A single glutamate sits on a helix in the middle of this site, with lysines and an arginine on the loops to one side and a greasy, partly aromatic chain end on the other. What should a binder place against such a mixed surface? The target is a methylated-DNA–protein-cysteine methyltransferase from Bacteroidota, one of the enzymes that repair alkylated DNA by moving the alkyl group onto a cysteine of their own. The binder is a nanobody, a single antibody domain that reaches its target mainly through three loops, CDR1 to CDR3.

Target sequence: MIKTTKIETPLGEMTAAAAADGICLLEFSEGRVLTSDYEELAKLLNTTVKRGSNKHLRTLRKQLKEYFKGKRKEFSLLLVTPGTEFQKEAWNVLMKIPYGSTISYLEQAEAMKNPEAVRAVAQANSSNRIGIVIPCHRVIGSDGSLVGYGGGLKRKKWLIDHEKKYSGKAVDLDLF
Starting binder sequence: EVQLVESGGGLVQAGGSLRLSCVASGIDISGIRLAWYRQPPGNERDWVATIRGSKTSYADSVKGRFTVSRDNAKNTLYLQMNSLEPEDTATYYCWDFKNMIWGQGTLVTVSS

Co-folded model of the target and the binder:
Amino acid sequence: MIKTTKIETPLGEMTAAAAADGICLLEFSEGRVLTSDYEELAKLLNTTVKRGSNKHLRTLRKQLKEYFKGKRKEFSLLLVTPGTEFQKEAWNVLMKIPYGSTISYLEQAEAMKNPEAVRAVAQANSSNRIGIVIPCHRVIGSDGSLVGYGGGLKRKKWLIDHEKKYSGKAVDLDLF
Amino acid sequence: EVQLVESGGGLVQAGGSLRLSCVASGIDISGIRLAWYRQPPGNERDWVATIRGSKTSYADSVKGRFTVSRDNAKNTLYLQMNSLEPEDTATYYCWDFKNMIWGQGTLVTVSS
């Protein structure tokens, strides 16, 4: 059974969900947090969705609070990430990006040993269901542009700036 | 296989100096964006310095005391640490932005 709850953050309300094995959804509630995300996850995980909490959601709530206060740089959570092999590879590279740093979509594709797949990598990042914890906000365009983010570019910039602030005030990192 | 191996850590008294090395194998470090991070005991990993080509940047806490450099002929990244303070005690790691890998780390202990 998938449990779902709402979590308030300084960037607005987020919707979180967790199966028995781990967190499977974390996204901003406004706009696109739709019943279809729950239906897709229920189908992929062969289970049902119900409002409530479990140990994974309680842990996530605590770690998100610490993250937004600048007291947590790495998450210690069990994750459930259904997807294609390509999507899972893309998301694994995201999780390797150090707190307070960014890489380009090309660098991500190169890390996957597939430098020609920049568009496919961007599409895989847009399919990330577990925002912040799988840090797709840490990937930007080669020219320094933010490009896109499921929670909007203002939130993407805020997350990047937040992490830079708490990583010792990294100054003028040359992204490229 | 790409590997990064840090060395040069050890015990040093406050006010002392130490030079860390990160030897790369399986990749040519010329022009690659590389960084030093450190993990104080019981804490998370913190950014220290980054180098790309001739451009360098530093965390505020180490500016003026630490210098990152590279020797392309030896395929080695360096961190020169001067005026060391007990707060600099940590395991130091090198990081390769291209291959997305860490070294194994080298421990620096600064005693008063």
């Amino acid at each position: 059974m998938i449990k779902t709850t709402k979590i308030e953050t300084p960037l607005g309300e987020m919707t979180a969900a967790a199966a028995a094995d781990g967190i499977c959804l974390l996204e901003f509630s406004e706009g696109r947090v739709l019943t279809s995300d729950y239906e897709e996850l229920a189908k992929l995980l062969n289970t049902t969705v119900k409002r409530g909490s479990n140990k994974h959601l309680r842990t996530l709530r605590k770690q998100l609070k610490e993250y937004f206060k600048g007291k947590r740089k790495e998450f210690s959570l069990l994750l459930v990430t259904p997807g294609t092999e390509f999507q899972k590879e893309a998301w694994n590279v995201l999780m390797k990006i150090p707190y307070g740093s960014t890489i380009s979509y090309l660098e991500q594709a190169e890390a996957m040993k597939n430098p020609e797949a920049v568009r496919a990598v961007a599409q895989a990042n847009s399919s990330n269901r577990i925002g912040i914890v799988i840090p797709c906000h840490r990937v930007i365009g080669s020219d320094g542009s933010l490009v896109g983010y499921g929670g909007g570019l203002k939130r993407k910039k805020w997350l990047i700036d937040h992490e830079k602030k708490y990583s010792g005030k990294a100054v003028d990192l040359d992204l490229f | 296989e790409v590997q990064l191996v840090e060395s040069g850590g050890g015990l040093v008294q406050a006010g002392g100096s130490l030079r860390l090395s990160c030897v790369a194998s399986g990749i040519d470090i010329s022009g690659i964006r590389l960084a030093w991070y450190r993990q104080p005991p019981g804490n998370e990993r913190d950014w220290v310095a980054t180098i790309r080509g001739s451009k360098t940047s530093y965390a505020d806490s180490v500016k003026g005391r630490f210098t990152v450099s590279r020797d392309n002929a030896k395929n080695t990244l360096y961190l020169q640490m001067n005026s060391l303070e007990p707060e600099d005690t940590a395991t130091y790691y090198c990081w390769d932005f291209k291959n997305m890998i860490w070294g194994q780390g080298t421990l620096v202990t600064v005693s008063s």

Residues are counted straight along each chain as shown, not by an antibody numbering scheme. The structures are computed, and so is every verdict on binding, which rests on how a structure prediction model rates the interface; nothing here is measured.

The glutamate is the target's Glu107. In the starting model, the binder's Arg33 reaches it from CDR1, Phe97 and its CDR3 neighbours cover the loop around Pro98 to Ile103, and CDR2 lies near the target's end, Leu173 to Phe176. Each round changes the incumbent, the best design so far, and asks you to guess before reading on.

### Round 1: Phe97Glu

Phe97 sits in CDR3, where its ring rests against the target's Ser101. The change swaps that ring for a shorter, negatively charged side chain. Where does the Phe97Glu variant land relative to the incumbent?

Prediction: Far below it. The incumbent stays as it is.

The model no longer places residue 97 reliably, so no new contacts can be read. A likely reason is that glutamate brings a charge and loses the broad nonpolar surface of the ring, with the acidic Glu107 also in the neighbourhood.

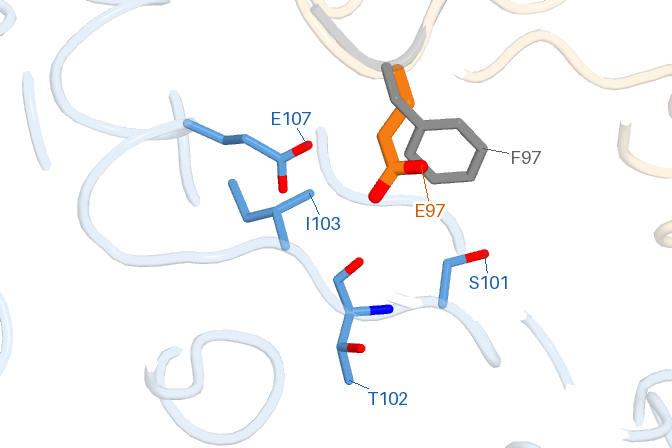
Phe97Glu laid onto the earlier design's pose, with the old side chain in gray, the new one in orange, and the target's Ser101, Thr102, Ile103 and Glu107 in blue. Each close-up shows one of several predicted models, with close polar atoms joined by dashes; the text follows the consensus of the predictions, so the two can differ.

### Round 2: Ala59Ser

Ala59 lies at the end of CDR2 and only grazes the target's Gly168. The change adds one hydroxyl group. Can you tell whether Ala59Ser improves or worsens binding to the target?

Prediction: Neither; it looks neutral. The incumbent stays.

Ser59 now rests more fully against Gly168, yet the computed ranking hardly moves. Probably the change is simply too small: glycine has no side chain for the new hydroxyl to engage.

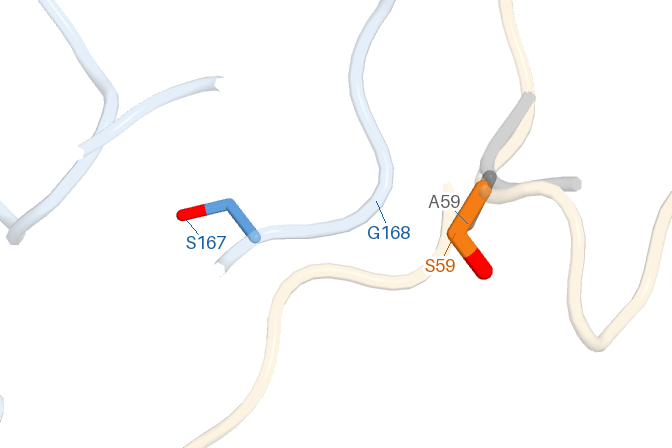
Ala59Ser beside the target's Ser167 and Gly168.

### Round 3: Phe97Met

Back to Phe97 and its contact with the target's Ser101. Methionine is also nonpolar, but it is a flexible chain instead of a flat ring. Does Phe97Met tend to improve or spoil binding?

Prediction: It tends to spoil it, and by a wide margin. The incumbent stays.

Again the model offers no dependable placement for the new side chain. Since methionine carries no charge, charge alone can't account for the losses here; the missing aromatic ring is a plausible cause.

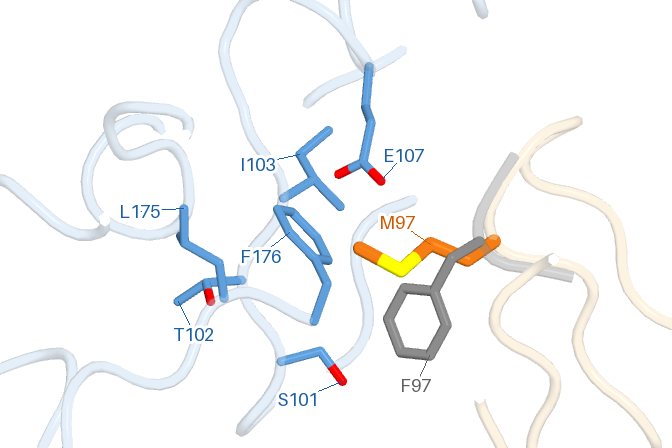
Phe97Met with the target's Ser101, Thr102, Ile103, Glu107, Leu175 and Phe176.

### Round 4: Arg33Gln

Arg33, in CDR1, does three jobs: its side chain hydrogen-bonds to the backbone of the target's Thr102, forms a salt bridge with Glu107, and lies against Leu175. Glutamine is polar but uncharged, and shorter. How does Arg33Gln look for binding?

Prediction: Poor; binding deteriorates sharply. The incumbent stays.

The position of Gln33 can't be trusted, so its contacts remain unknown. What is certain is that glutamine has no positive charge to pair with Glu107, and that is the likely weakness.

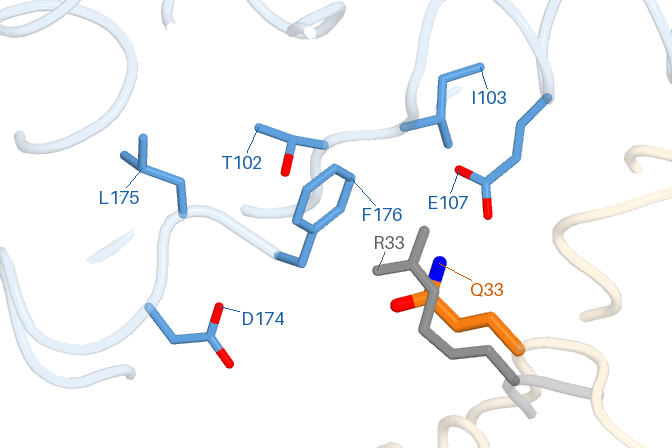
Arg33Gln with the target's Thr102, Ile103, Glu107, Asp174, Leu175 and Phe176.

### Round 5: Arg33Leu with Tyr58Pro

Two changes arrive together. Arg33 has the contacts just described, with Thr102, Glu107 and Leu175. Tyr58, in CDR2, holds no lasting contact with the target. Leucine is greasy and uncharged; proline is rigid. Where does the double variant land relative to the incumbent?

Prediction: Well below it. The incumbent stays.

Neither new residue is placed with confidence. Leucine can't form a salt bridge with Glu107, which may well matter, but proline can also disturb a backbone, and this round can't divide the blame.

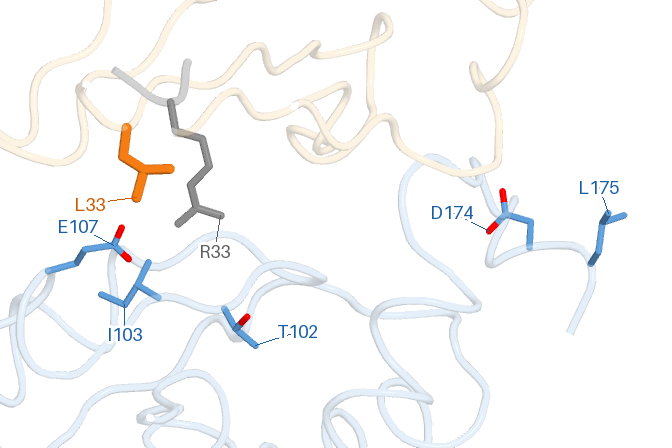
Arg33Leu, from the variant that also carries Tyr58Pro, with the target's Thr102, Ile103, Glu107, Asp174 and Leu175.

### Round 6: Arg52Tyr

Arg52 belongs to CDR2 and lies against the target's Phe176. The change trades a long, charged side chain for an aromatic one. Does Arg52Tyr improve or worsen binding to the target?

Prediction: It improves it. Tyr52 is carried forward in the new incumbent.

Oddly, Tyr52 makes no lasting contact in the model, while the old arginine did. The contacts therefore don't explain the gain, and it is best left as an open question.

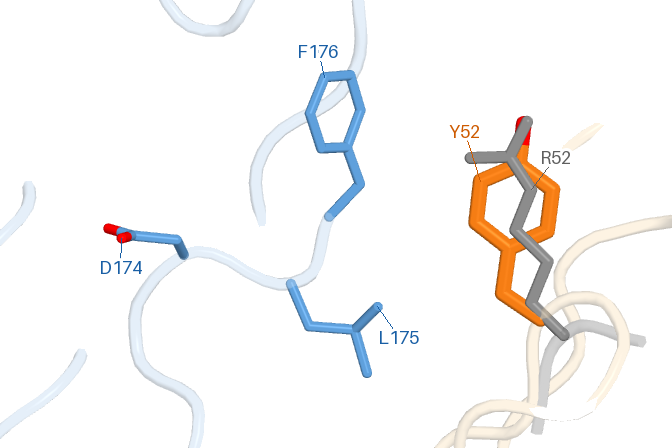
Arg52Tyr with the target's Asp174, Leu175 and Phe176.

### Round 7: Tyr58Phe with Phe97Leu

Tyr58 in CDR2 now grazes the target's Gly168, and Phe97 in CDR3 still rests on Ser101. The first change removes a hydroxyl; the second replaces a ring with a smaller, branched, greasy side chain. Does the pair tend to improve or spoil binding?

Prediction: It tends to spoil it, severely. The incumbent stays.

Neither residue settles into a believable position. Losing the ring at 97 is a reasonable suspect, but the two changes are not separated here.

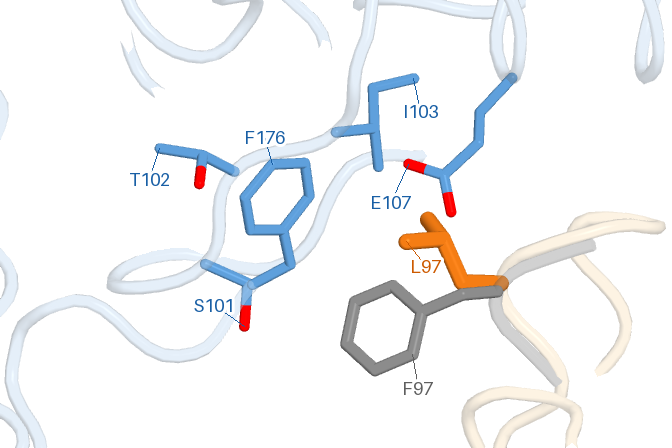
Phe97Leu, from the variant that also carries Tyr58Phe, laid onto the earlier design's pose with the target's Ser101, Thr102, Ile103, Glu107 and Phe176.

### Round 8: Arg33Lys

In this incumbent, Arg33 hydrogen-bonds to the backbone of the target's Thr102 and Phe176, pairs with Glu107, and lies against Phe176. Lysine keeps the positive charge but ends in a smaller group. How does Arg33Lys look for binding?

Prediction: Poor; binding weakens, though less drastically than with glutamine. The incumbent stays.

Lys33 keeps the hydrogen bond to Thr102's backbone, but the salt bridge with Glu107 and both contacts with Phe176 are gone from the model. Lysine has fewer hydrogen-bonding groups than arginine, so it probably can't serve all these partners at once.

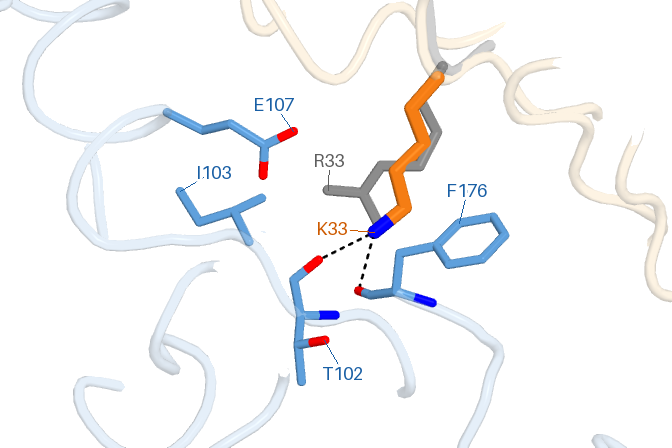
Arg33Lys with the target's Thr102, Ile103, Glu107 and Phe176.

### Round 9: Lys55Arg with Ser57Ala

Both residues are in CDR2, and in this incumbent neither holds a lasting contact. Lys55 becomes arginine, keeping its charge; Ser57 becomes alanine, losing a hydroxyl. Where does this pair land relative to the incumbent?

Prediction: Above it. Arg55 and Ala57 are both carried forward, alongside Tyr52.

The new contacts are faint: Arg55 brushes the target's Asp174, and Ala57 brushes Leu173. Each pairing is sensible, positive with negative and nonpolar with nonpolar, but the credit belongs to the two changes jointly.

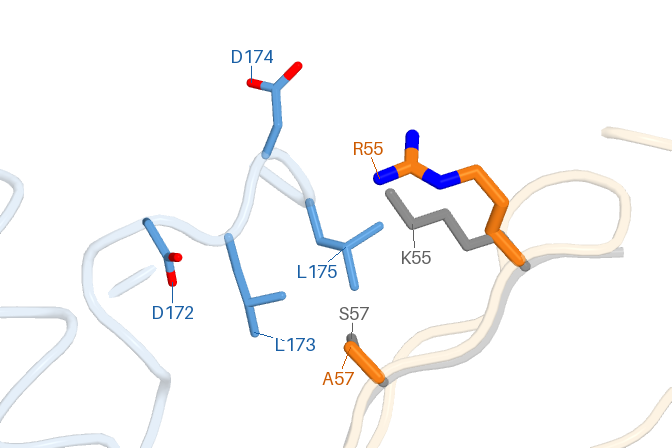
Lys55Arg and Ser57Ala with the target's Asp172, Leu173, Asp174 and Leu175.

### Round 10: Phe97Leu

This time leucine replaces Phe97 by itself, with the old ring still on the target's Ser101. Does Phe97Leu, alone, improve or worsen binding?

Prediction: It worsens it, by a large margin. The incumbent stays.

Here the new contacts are visible. Leu97 leaves Ser101 and sits against Ile103 and Glu107, while the binder's Met100 loses its hold on Ile97. Leucine is greasy but has no ring, so it likely fills the space differently and unsettles its neighbour.

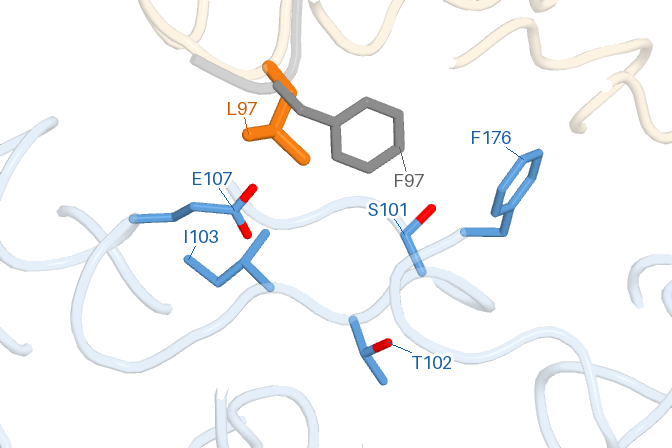
Phe97Leu with the target's Ser101, Thr102, Ile103, Glu107 and Phe176.

### Round 11: Arg55His

Arg55 in CDR2 lightly touches the target's Asp174. Histidine is shorter and mostly uncharged at neutral pH. Does Arg55His tend to improve or spoil binding?

Prediction: It tends to spoil it. The incumbent stays.

His55 finds no lasting contact, and elsewhere Arg33 drops its hydrogen bond to the backbone of Leu175. A weaker attraction to the acidic Asp174 is a plausible reason.

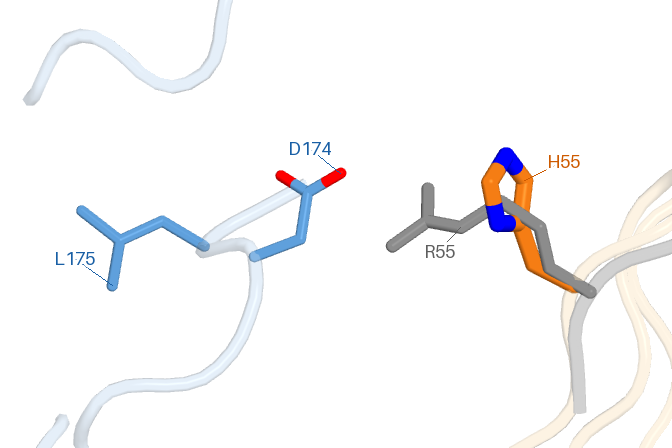
Arg55His with the target's Asp174 and Leu175.

### Round 12: Thr56Met

Thr56, also in CDR2, has no lasting contact with the target. Methionine offers a longer, greasier side chain. How does Thr56Met look for binding?

Prediction: Unremarkable, with binding essentially unchanged. The incumbent stays.

Met56 just reaches the target's Phe176. So slight a touch probably adds too little nonpolar contact to count.

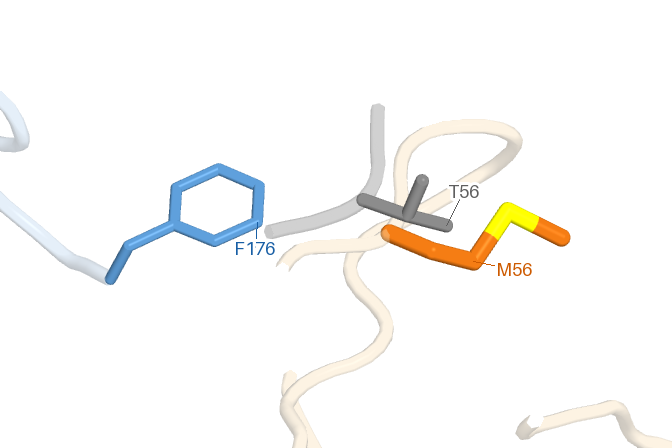
Thr56Met with the target's Phe176.

### Round 13: Arg33Tyr

Arg33 now hydrogen-bonds to the backbone of the target's Thr102 and Leu175 and keeps its salt bridge with Glu107. Tyrosine brings a ring and a hydroxyl but no charge. Where does Arg33Tyr land relative to the incumbent?

Prediction: Far below it. The incumbent stays.

The model can't settle on a position for Tyr33. As with glutamine, the missing positive charge opposite Glu107 is the likeliest problem, and an aromatic ring does not make up for it.

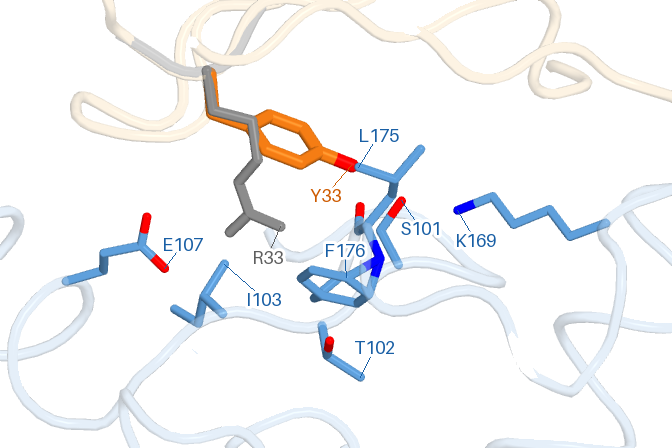
Arg33Tyr laid onto the earlier design's pose, with the target's Ser101, Thr102, Ile103, Glu107, Lys169, Leu175 and Phe176.

### Round 14: Phe97Trp

Phe97 still rests on the target's Ser101. Tryptophan keeps the aromatic character and adds bulk. Does Phe97Trp improve or worsen binding to the target?

Prediction: It worsens it, heavily. The incumbent stays.

No reliable pose emerges for Trp97. Since this variant does have an aromatic side chain, aromaticity alone is evidently not enough in the model; the extra size is a fair guess at the cause.

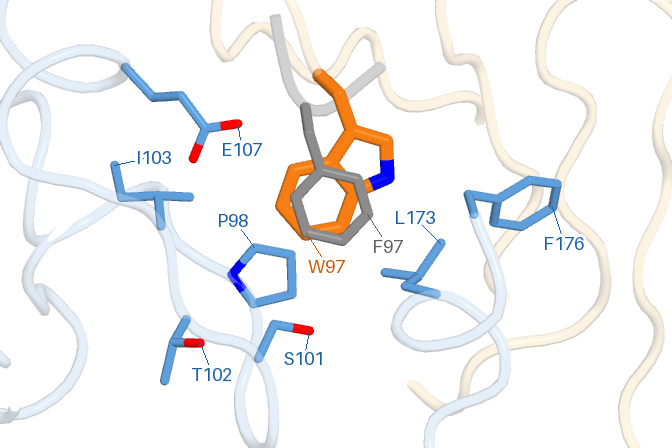
Phe97Trp with the target's Pro98, Ser101, Thr102, Ile103, Glu107, Leu173 and Phe176.

### Round 15: Tyr52Arg

Tyr52, the residue gained in round 6, still has no lasting contact. This change restores the original arginine, but now beside Arg55 and Ala57. Does Tyr52Arg tend to improve or spoil binding?

Prediction: It tends to improve it. Arg52 is carried forward, with Arg55 and Ala57 kept.

Arg52 hydrogen-bonds to the backbone of the target's Leu175 and lies against Phe176, while Ala57 settles more firmly on Leu173. Arginine can combine polar and nonpolar contact, which probably helps here. That it lost to tyrosine earlier suggests its value depends on the surrounding residues.

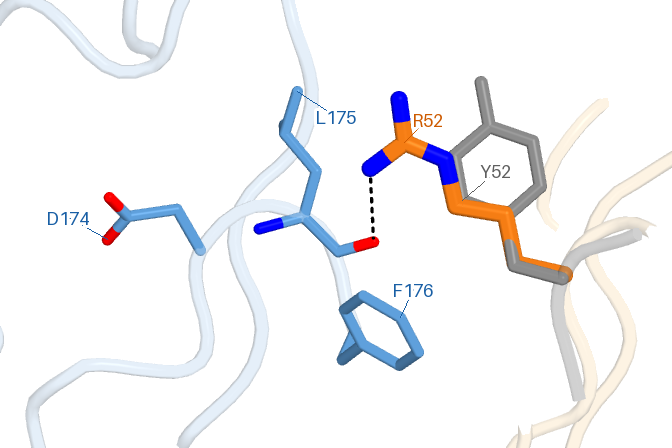
Tyr52Arg with the target's Asp174, Leu175 and Phe176.

### Round 16: Phe97Val with Lys98Glu

Both residues are in CDR3. Phe97 now touches the target's Ser101 and Ile103, and Lys98 grazes Ala111. Valine is much smaller than phenylalanine; glutamate reverses the charge of lysine. How does the pair look for binding?

Prediction: Poor; binding deteriorates greatly. The incumbent stays.

Neither new side chain is placed with any certainty. Valine probably fills too little of the space the ring occupied, but the charge reversal next door could contribute, and nothing here separates the two.

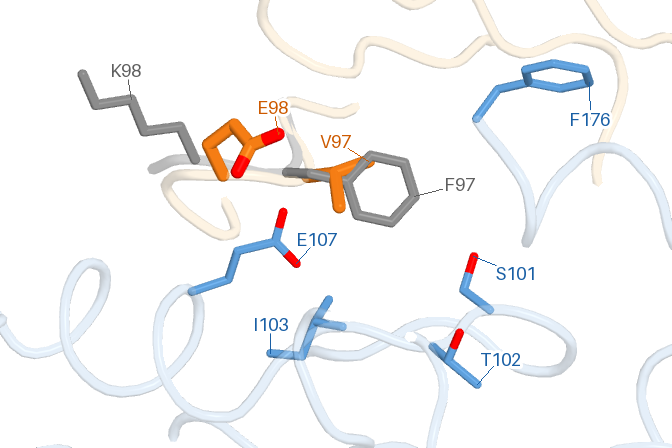
Phe97Val and Lys98Glu with the target's Ser101, Thr102, Ile103, Glu107 and Phe176.

### Round 17: Arg33Gln, in the newer design

The change from round 4 returns in a different setting. Arg33 now hydrogen-bonds to the backbone of the target's Thr102 and Leu175, pairs with Glu107, and lies against Leu175. Where does Arg33Gln land relative to this incumbent?

Prediction: Far below it. The incumbent stays.

Once more, Gln33 has no trustworthy position. The improved CDR2 doesn't rescue it, which fits the idea that an uncharged residue can't replace arginine opposite Glu107.

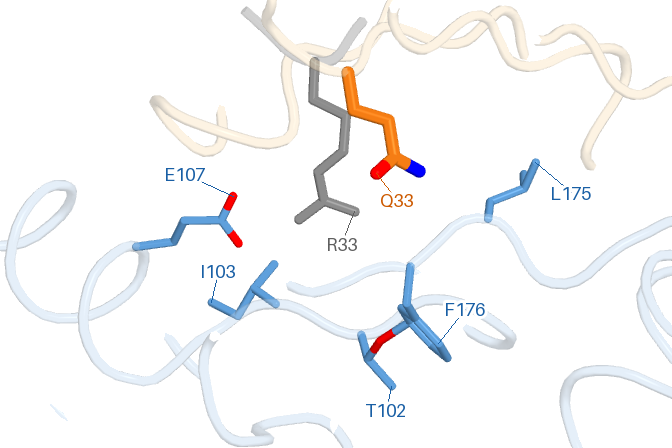
Arg33Gln with the target's Thr102, Ile103, Glu107, Leu175 and Phe176.

### The best design and what the target wants

The overall best is the incumbent from round 15. It differs from the start only by Lys55Arg and Ser57Ala, since position 52 is arginine again, and it is predicted to bind far better than the starting design.

Final binder sequence: EVQLVESGGGLVQAGGSLRLSCVASGIDISGIRLAWYRQPPGNERDWVATIRGSRTAYADSVKGRFTVSRDNAKNTLYLQMNSLEPEDTATYYCWDFKNMIWGQGTLVTVSS

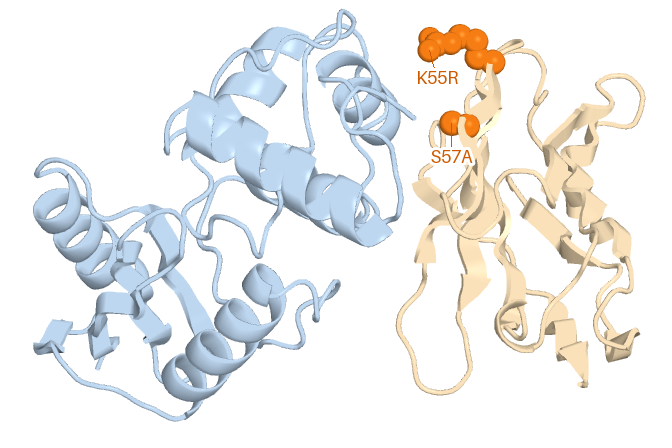
The whole final complex, with the target in pale blue, the binder in pale orange, and the side chains that differ from the start as orange spheres.

For this target, the predictions favor arginine at binder position 33, facing Glu107. Lysine is worse there, and glutamine and tyrosine are far worse; leucine also fails, though only alongside a second change. Charge seems necessary, but not sufficient.

They favor phenylalanine at 97, against Ser101 and Ile103. Glutamate, methionine, leucine and tryptophan each cost a great deal alone, and valine does so in company. The site appears to want a ring of about this size, so avoid charge, flexible chains and extra bulk.

In CDR2, they favor arginine at 55 near the acidic Asp174, where histidine is worse. Alanine at 57 suits Leu173, but its own share of the gain is unknown. Arginine at 52 is favored once those two are present; in the starting design, tyrosine does better. Positions 56 and 59 tolerate the single changes tried and offer little gain.

Other contacts are left untested: Asp46 pairs with the target's Lys73, and Tyr37, Trp95 and Trp102 cover Pro98. The models give reason to keep them, but no round shows what replacing them would cost.